User: The target is the bacterial endoribonuclease YbeY: MPLKPLALSLQWGRFDAAAAQRSALPRHLIRRWIRHALTTDAEITVRIVGADEGRQLNRTYRNKDYATNVLTFVYSQAPLVTADLLLCAPVIEREAQQQGKHLQAHYAHMLVHGTLHAQGWDHEGSADADAMQARETQIMQALGFADPYARQPG

The starting nanobody, numbered sequentially, is: QVQLVESGGGLVQAGGSLRLSCAASGFTIDVWRMEWYRQAPGKEREGLALISADGHGTRYADSVKGRFTISRDNAKNTVYLQMNSLKPEDTAVYYCNVFKKLSLGIAISYWGQGTQVTVSA

Predicted starting complex, target first:
Amino acid sequence: MPLKPLALSLQWGRFDAAAAQRSALPRHLIRRWIRHALTTDAEITVRIVGADEGRQLNRTYRNKDYATNVLTFVYSQAPLVTADLLLCAPVIEREAQQQGKHLQAHYAHMLVHGTLHAQGWDHEGSADADAMQARETQIMQALGFADPYARQPG
Amino acid sequence: QVQLVESGGGLVQAGGSLRLSCAASGFTIDVWRMEWYRQAPGKEREGLALISADGHGTRYADSVKGRFTISRDNAKNTVYLQMNSLKPEDTAVYYCNVFKKLSLGIAISYWGQGTQVTVSA
Repeated sequence: MPLKPLALSLQWGRFDAAAAQRSALPRHLIRRWIRHALTTDAEITVRIVGADEGRQLNRTYRNKDYATNVLTFVYSQAPLVTADLLLCAPVIEREAQQQGKHLQAHYAHMLVHGTLHAQGWDHEGSADADAMQARETQIMQALGFADPYARQPG
Repeated sequence: QVQLVESGGGLVQAGGSLRLSCAASGFTIDVWRMEWYRQAPGKEREGLALISADGHGTRYADSVKGRFTISRDNAKNTVYLQMNSLKPEDTAVYYCNVFKKLSLGIAISYWGQGTQVTVSA
């Protein structure tokens, strides 16, 4: 199947490590990772934020007082997915370090995960979680990454 | 007061055609993406077609592609859905929708009340 068109808006919040993470995450890779997860045309905004903005957004929109790795807002699905993906850079970086993953691989996984959510995938039940994880693994391996759910080395 | 009013629904035999209209009031549609959805009893609402504000970006669900055509007339503040080659599976309440994203996590969406389309075998 040919990859679906994506209109990507990429935004960087202001935080100490933004320049370094921006260099590691060029727009063309983010676009490629999202497109491999799409089964429909999409307009997606990705905003990568620091811990303070991430906590504030999670508090405002989910009534939780902590930063989470990915916060997803879905506005429409087929025939055109419209969504916002908010990624918290320090949370994702910490998770990558703790799990022994390369930073790019963990970001790609978060973007694939959020893109599947935007298309209606659900991981709330155990059976739904297994199906979604299997699809994530398929996409990640097609992108040239290891299985994101494999046991970590070390 | 923002309002969307669909019209043009009714009973039609399979193979027939209908043209739905969605008249907007309380705002002008010229800067908004306009969409058509349908919902059959016991089914989830299905997105069918959308048209960009400038009228050049259209998209269709696979179930209606080639049979349905969305169009807009900004001067009349109205969006249309031309439905050809109708099938009994097209029986549903049809809704128009306007959508605009304001900022991350915040969007405006207004829905019409719907118009019934019934396609008899």

All structures and binding effects here are computed, not measured. Would the binder substitution Gly47 to Tyr be worth keeping?

Advisor: No, predicted binding declines sharply. This framework glycine only grazes the target's loop residues Ala78 and Pro79. With tyrosine, the binder cannot be placed reliably, perhaps because the ring crowds that loop.

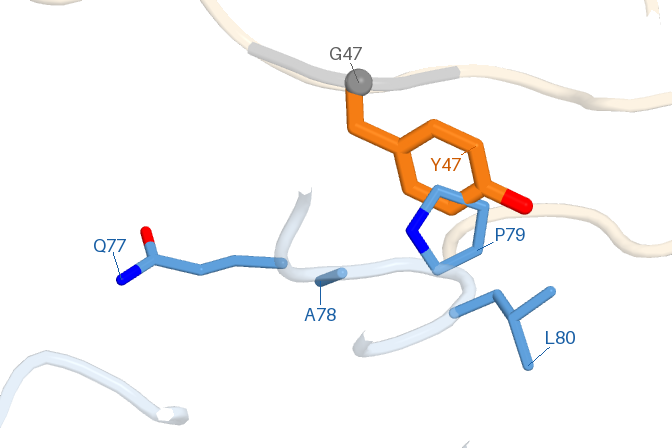
Gly47 to Tyr overlaid on the parent pose, with the old residue gray, the new orange, and target residues including Ala78 and Pro79 blue. The close-ups each come from a single predicted structure, whose polar contacts are dashed; the text goes by what most predictions agree on, which may be fewer bonds.

User: Would Gly105 to Glu strengthen the binder's grip?

Advisor: No, the modelled grip is far weaker. In CDR3, the backbone of Gly105 hydrogen-bonds to target Tyr75 and Asp84. Glutamate yields no dependable complex, plausibly because its negative charge lands beside that aspartate.

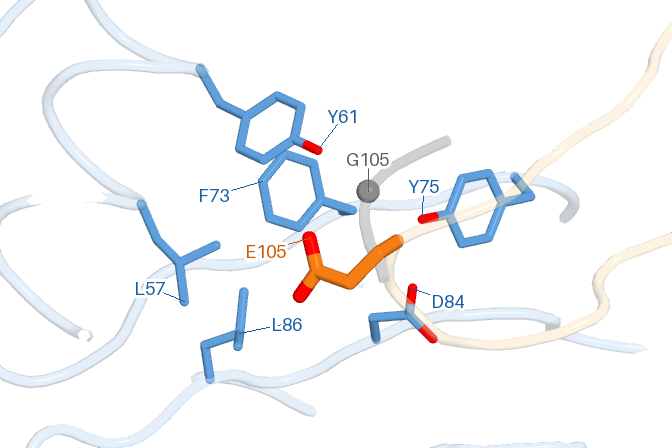
Gly105 to Glu overlaid on the parent pose, near target Tyr75 and Asp84.

User: What's the verdict on Leu104 to His?

Advisor: Unfavourable, with much weaker predicted binding. This CDR3 leucine rests against target strand residues Thr45, Arg47, Asp84 and Leu86. Histidine leaves the binding mode uncertain, suggesting that this patch prefers a less polar side chain.

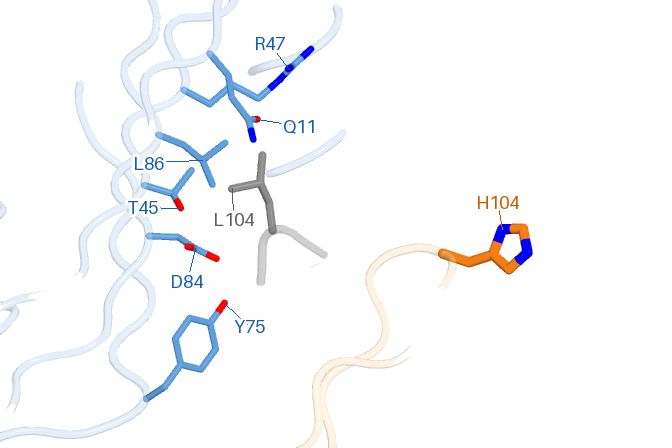
Leu104 to His overlaid on the parent pose, near target Thr45, Arg47 and Leu86.

User: Gly105 to Leu would impair recognition of the target. True?

Advisor: Not true; recognition is predicted to improve. Leucine keeps the backbone hydrogen bond to target Asp84, loses the one to Tyr75, and reaches Tyr61, Phe73 and Leu86. Binder Arg59 also gains contact with target Leu80.

Covering this hydrophobic surface probably outweighs the other losses: hydrogen bonds from binder Lys101 to target Thr45 and from binder Leu104 to target Tyr61, and binder Ile106's contact with that tyrosine. Leu105 joins the parent sequence.

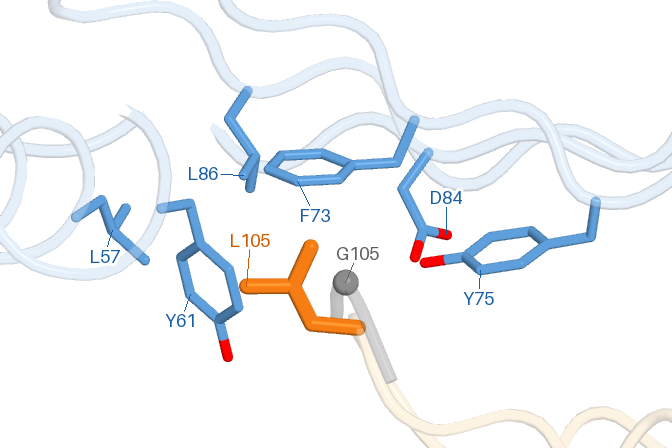
Gly105 to Leu, with target Tyr61, Phe73, Asp84 and Leu86.

User: Predict the consequence of Leu104 to Arg with Leu105 to Ile for target engagement.

Advisor: Probably far weaker engagement. The leucines cover target residues including Arg47, Tyr61, Phe73 and Leu86, whereas the variant finds no convincing placement. A positive charge near target Arg47 may be responsible, but its effect cannot be separated from isoleucine's.

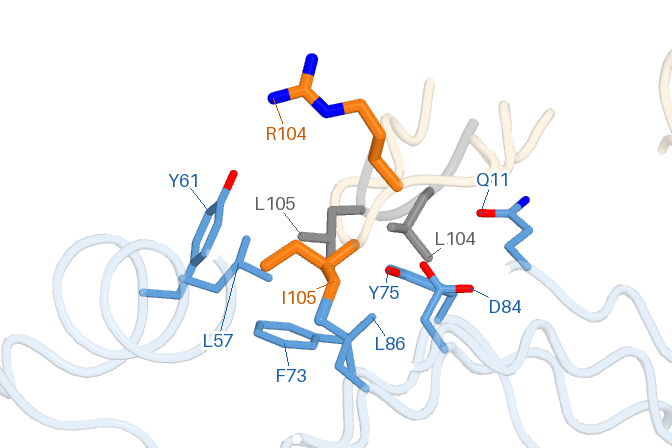
Leu104 to Arg and Leu105 to Ile, with target Tyr61, Phe73 and Leu86.

User: Should Leu48 to Trp with Leu104 to Gln be avoided?

Advisor: Yes, predicted binding drops steeply. Framework Leu48 only brushes target Pro79, while binder Leu104 lies across the target's strands. No reliable complex emerges afterwards. Glutamine's polarity, tryptophan's bulk or both could be the cause.

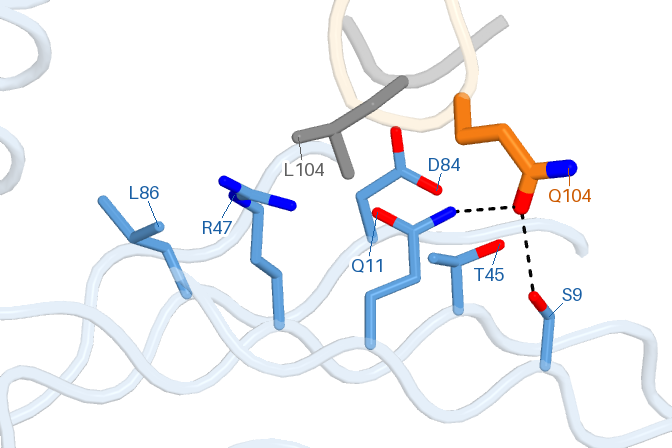
Leu104 to Gln, with target Thr45, Arg47, Asp84 and Leu86.

User: If Lys101 to Phe were adopted, would it be worth keeping?

Advisor: No, computed binding declines greatly. This CDR3 lysine lies against target Tyr75 and forms a salt bridge with Asp84. Phenylalanine cannot pair with that charge, which may be why the binder's position becomes uncertain.

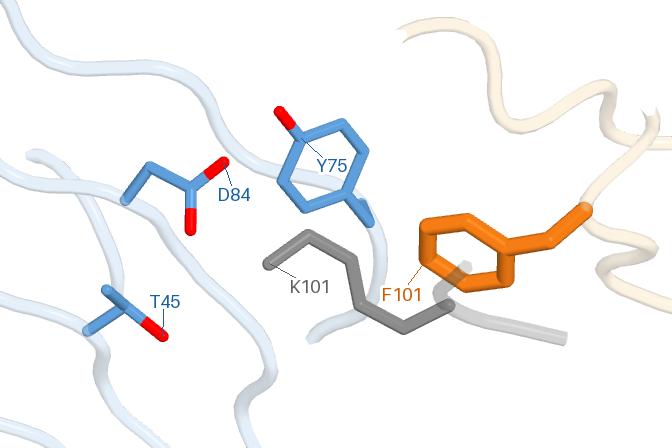
Lys101 to Phe overlaid on the parent pose, near target Thr45, Tyr75 and Asp84.

User: Would Lys101 to Trp strengthen the grip?

Advisor: No, the expected grip is much weaker. Tryptophan also removes the charge facing target Asp84 and gives no trustworthy arrangement. An aromatic ring near target Tyr75 apparently cannot replace the salt bridge.

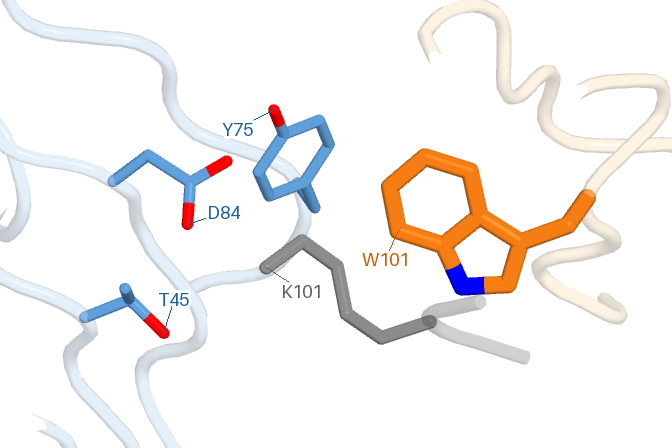
Lys101 to Trp overlaid on the parent pose, near target Thr45, Tyr75 and Asp84.

User: What's the verdict on Leu104 to Phe with Ala107 to Val?

Advisor: Favourable: predicted binding improves. Phenylalanine retains leucine's contacts with target Thr45, Arg47, Asp84 and Leu86, and adds Leu85. Valine, in CDR3, leans on target Tyr75 as alanine does. Binder Lys101 regains its hydrogen bond to target Thr45, while binder Leu105 loses touch with target Leu86.

The larger hydrophobic side chains may fill the interface better, though neither can be credited alone. Both enter the parent sequence.

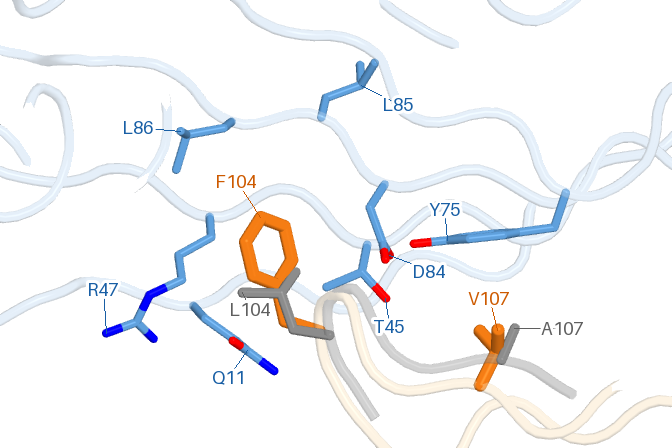
Leu104 to Phe and Ala107 to Val, with target Arg47, Tyr75, Leu85 and Leu86.

User: Phe104 to Tyr would impair recognition. True?

Advisor: True, predicted recognition is severely impaired. Tyrosine hydrogen-bonds to target Arg47 and Glu53 and stays against Arg47 and Leu86, but gives up Thr45, Asp84 and Leu85. Binder Leu105 recovers its contact with target Leu86. Accommodating the hydroxyl seems to unseat the ring, at a cost the new hydrogen bonds do not repay.

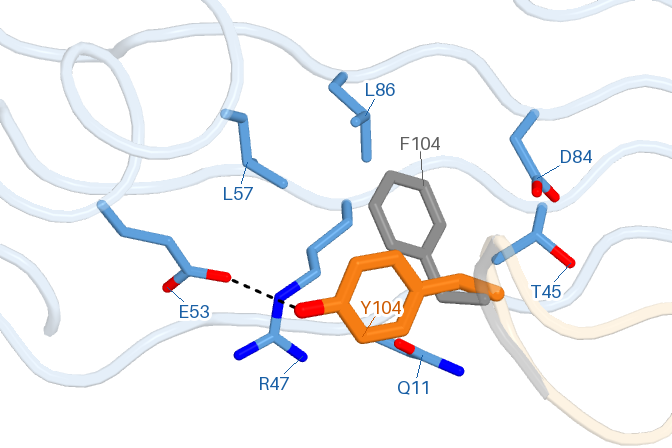
Phe104 to Tyr, with target Thr45, Arg47, Glu53 and Leu86.

User: Predict the consequence of Leu48 to Glu with Leu105 to Val.

Advisor: Probably little change in engagement. Glutamate gives up leucine's faint contact with target Ala78 and Pro79. Valine still meets target Tyr61 and Phe73 and keeps the backbone hydrogen bond to Asp84, though it no longer nestles against that residue. Binder Leu50 loses target Pro79, and binder Lys101 loses target Tyr75. A smaller hydrophobic residue appears adequate at binder position 105, but the parent sequence stays unchanged.

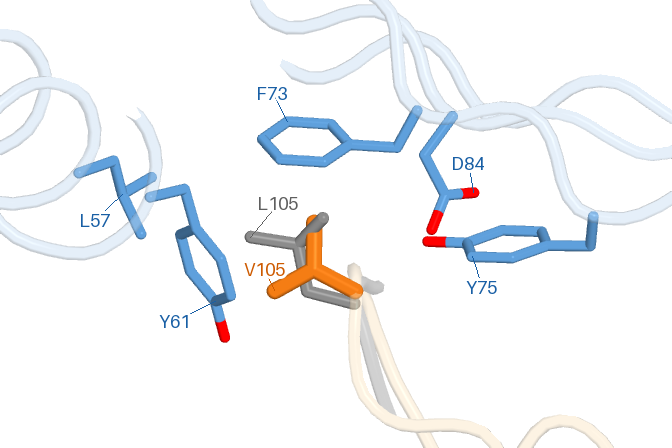
Leu105 to Val, with target Tyr61, Phe73 and Asp84.

User: Should Phe99 to Leu with Val107 to Arg be avoided?

Advisor: Yes, modelled binding drops heavily. Both CDR3 positions still touch target Tyr75, but leucine lacks phenylalanine's contact with target Thr82, and binder Lys101 loses target Tyr75. Arginine adds a salt bridge to target Asp84. It might crowd an acid already paired with binder Lys101, although neither substitution is tested alone.

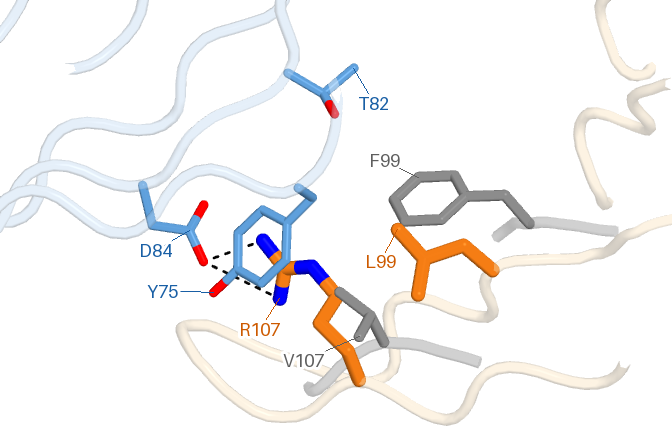
Phe99 to Leu and Val107 to Arg, with target Tyr75, Thr82 and Asp84.

User: Would Gly47 to Phe be worth keeping?

Advisor: No, predicted binding declines. The ring turns glycine's glancing approach into firm contact with target Pro79. However, binder Leu50, Arg59 and Phe104 lose target Pro79, Leu80 and Leu85, respectively. Bulk here may nudge the rest of the interface out of position.

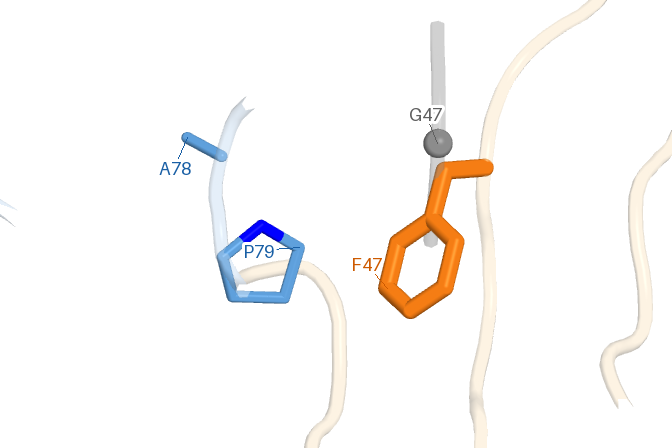
Gly47 to Phe, with target Ala78 and Pro79.

User: Would Leu50 to Phe strengthen the grip?

Advisor: No, it weakens the computed grip. This CDR2 leucine sits against target Pro79 and Leu80, while phenylalanine keeps only Leu80. A flat ring probably matches this loop less well than a branched side chain.

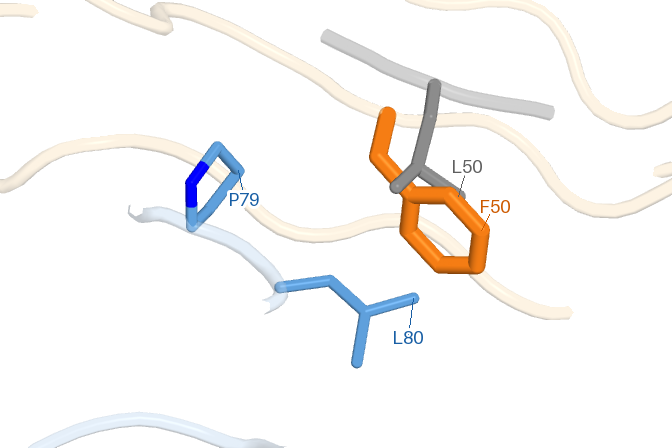
Leu50 to Phe, with target Pro79 and Leu80.

User: What's the verdict on Gly47 to Phe with Leu48 to Ile?

Advisor: Unfavourable, with far weaker predicted binding. Both original residues skim target Ala78 and Pro79. Phenylalanine again presses on that proline, with the same losses at binder Leu50, Arg59 and Phe104, and isoleucine makes no lasting contact. The decline exceeds that for phenylalanine alone, so isoleucine seems to add a penalty that the contacts do little to explain.

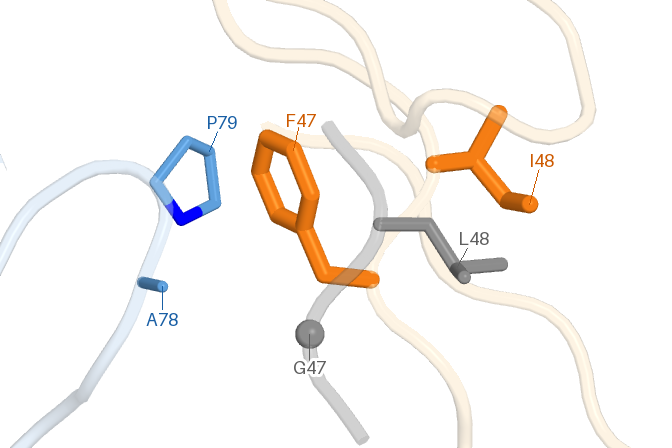
Gly47 to Phe and Leu48 to Ile, with target Ala78 and Pro79.

User: Phe99 to Lys would impair recognition. True?

Advisor: Not true; modelled recognition improves. Lysine keeps the contact with target Tyr75 but loses Thr82, and binder Lys101 no longer touches target Tyr75. These contacts do not explain the gain. They do suggest that the same losses, seen with binder Leu99 and Arg107, are not enough to account for that pair's decline. Lys99 joins the parent sequence.

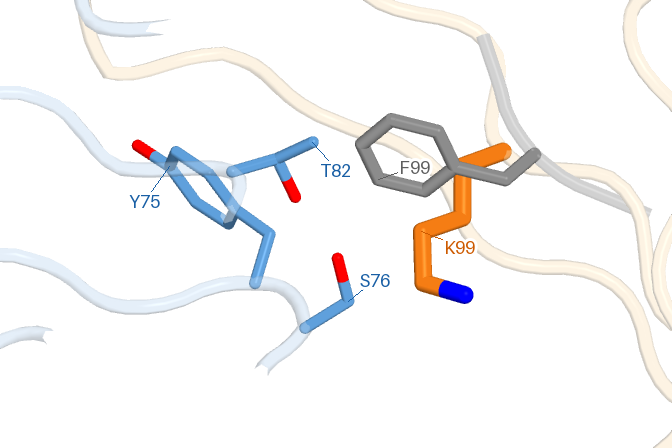
Phe99 to Lys, with target Tyr75, Ser76 and Thr82.

User: Predict the consequence of Ala49 to Ser with Phe104 to Trp.

Advisor: Probably weaker engagement. Framework position 49 stays at the fringe of target Pro79, and tryptophan meets the same target residues as phenylalanine: Thr45, Arg47, Asp84, Leu85 and Leu86. The contacts offer no explanation, and either substitution could be responsible.

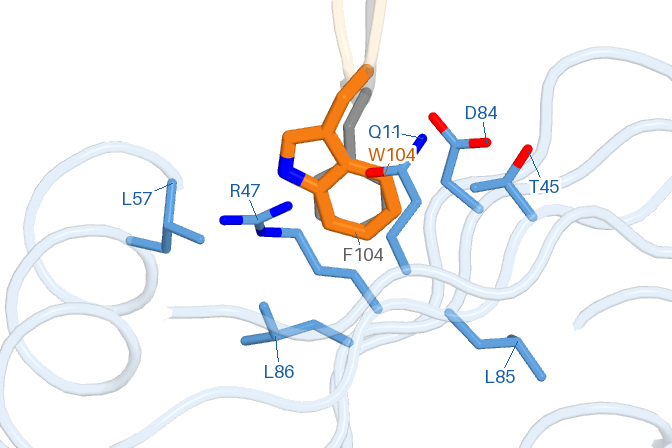
Phe104 to Trp, with target Thr45, Arg47, Asp84, Leu85 and Leu86.

User: Which design is best overall?

Advisor: The best predicted binder is: QVQLVESGGGLVQAGGSLRLSCAASGFTIDVWRMEWYRQAPGKEREGLALISADGHGTRYADSVKGRFTISRDNAKNTVYLQMNSLKPEDTAVYYCNVKKKLSFLIVISYWGQGTQVTVSA

It carries Phe99 to Lys, Leu104 to Phe, Gly105 to Leu and Ala107 to Val. Its interface is confidently modelled, and it is expected to bind far better than the starting nanobody.

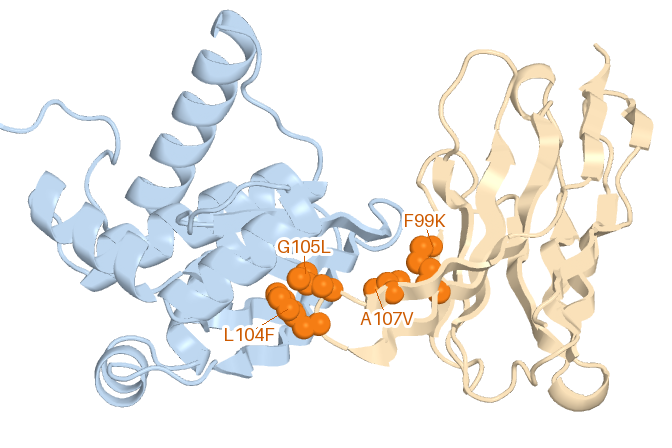
The final complex, with the target pale blue, the binder pale orange and the changed side chains as orange spheres.

User: What does this target want from a binder?

Advisor: The predictions favour a CDR3 that combines hydrophobic coverage with a well-placed charge. Binder position 104 suits phenylalanine across the target's strands. Position 105 suits leucine, or possibly valine, against target Tyr61 and Phe73, with its backbone bonded to Asp84. Binder Lys101 pairs with that same aspartate, while binder Lys99 and Val107 meet target Tyr75.

Outside CDR3, binder Leu50 fits target Pro79 and Leu80. Binder Arg33 and Arg59 form salt bridges with target Glu43 and Asp41, respectively, though no trial varies them.

On the binder, the predictions argue against aromatic residues at 47, 50 and 101, polar side chains at 104, and glutamate at 105. They also caution against prizing an extra hydrogen bond or salt bridge when it disturbs an existing fit.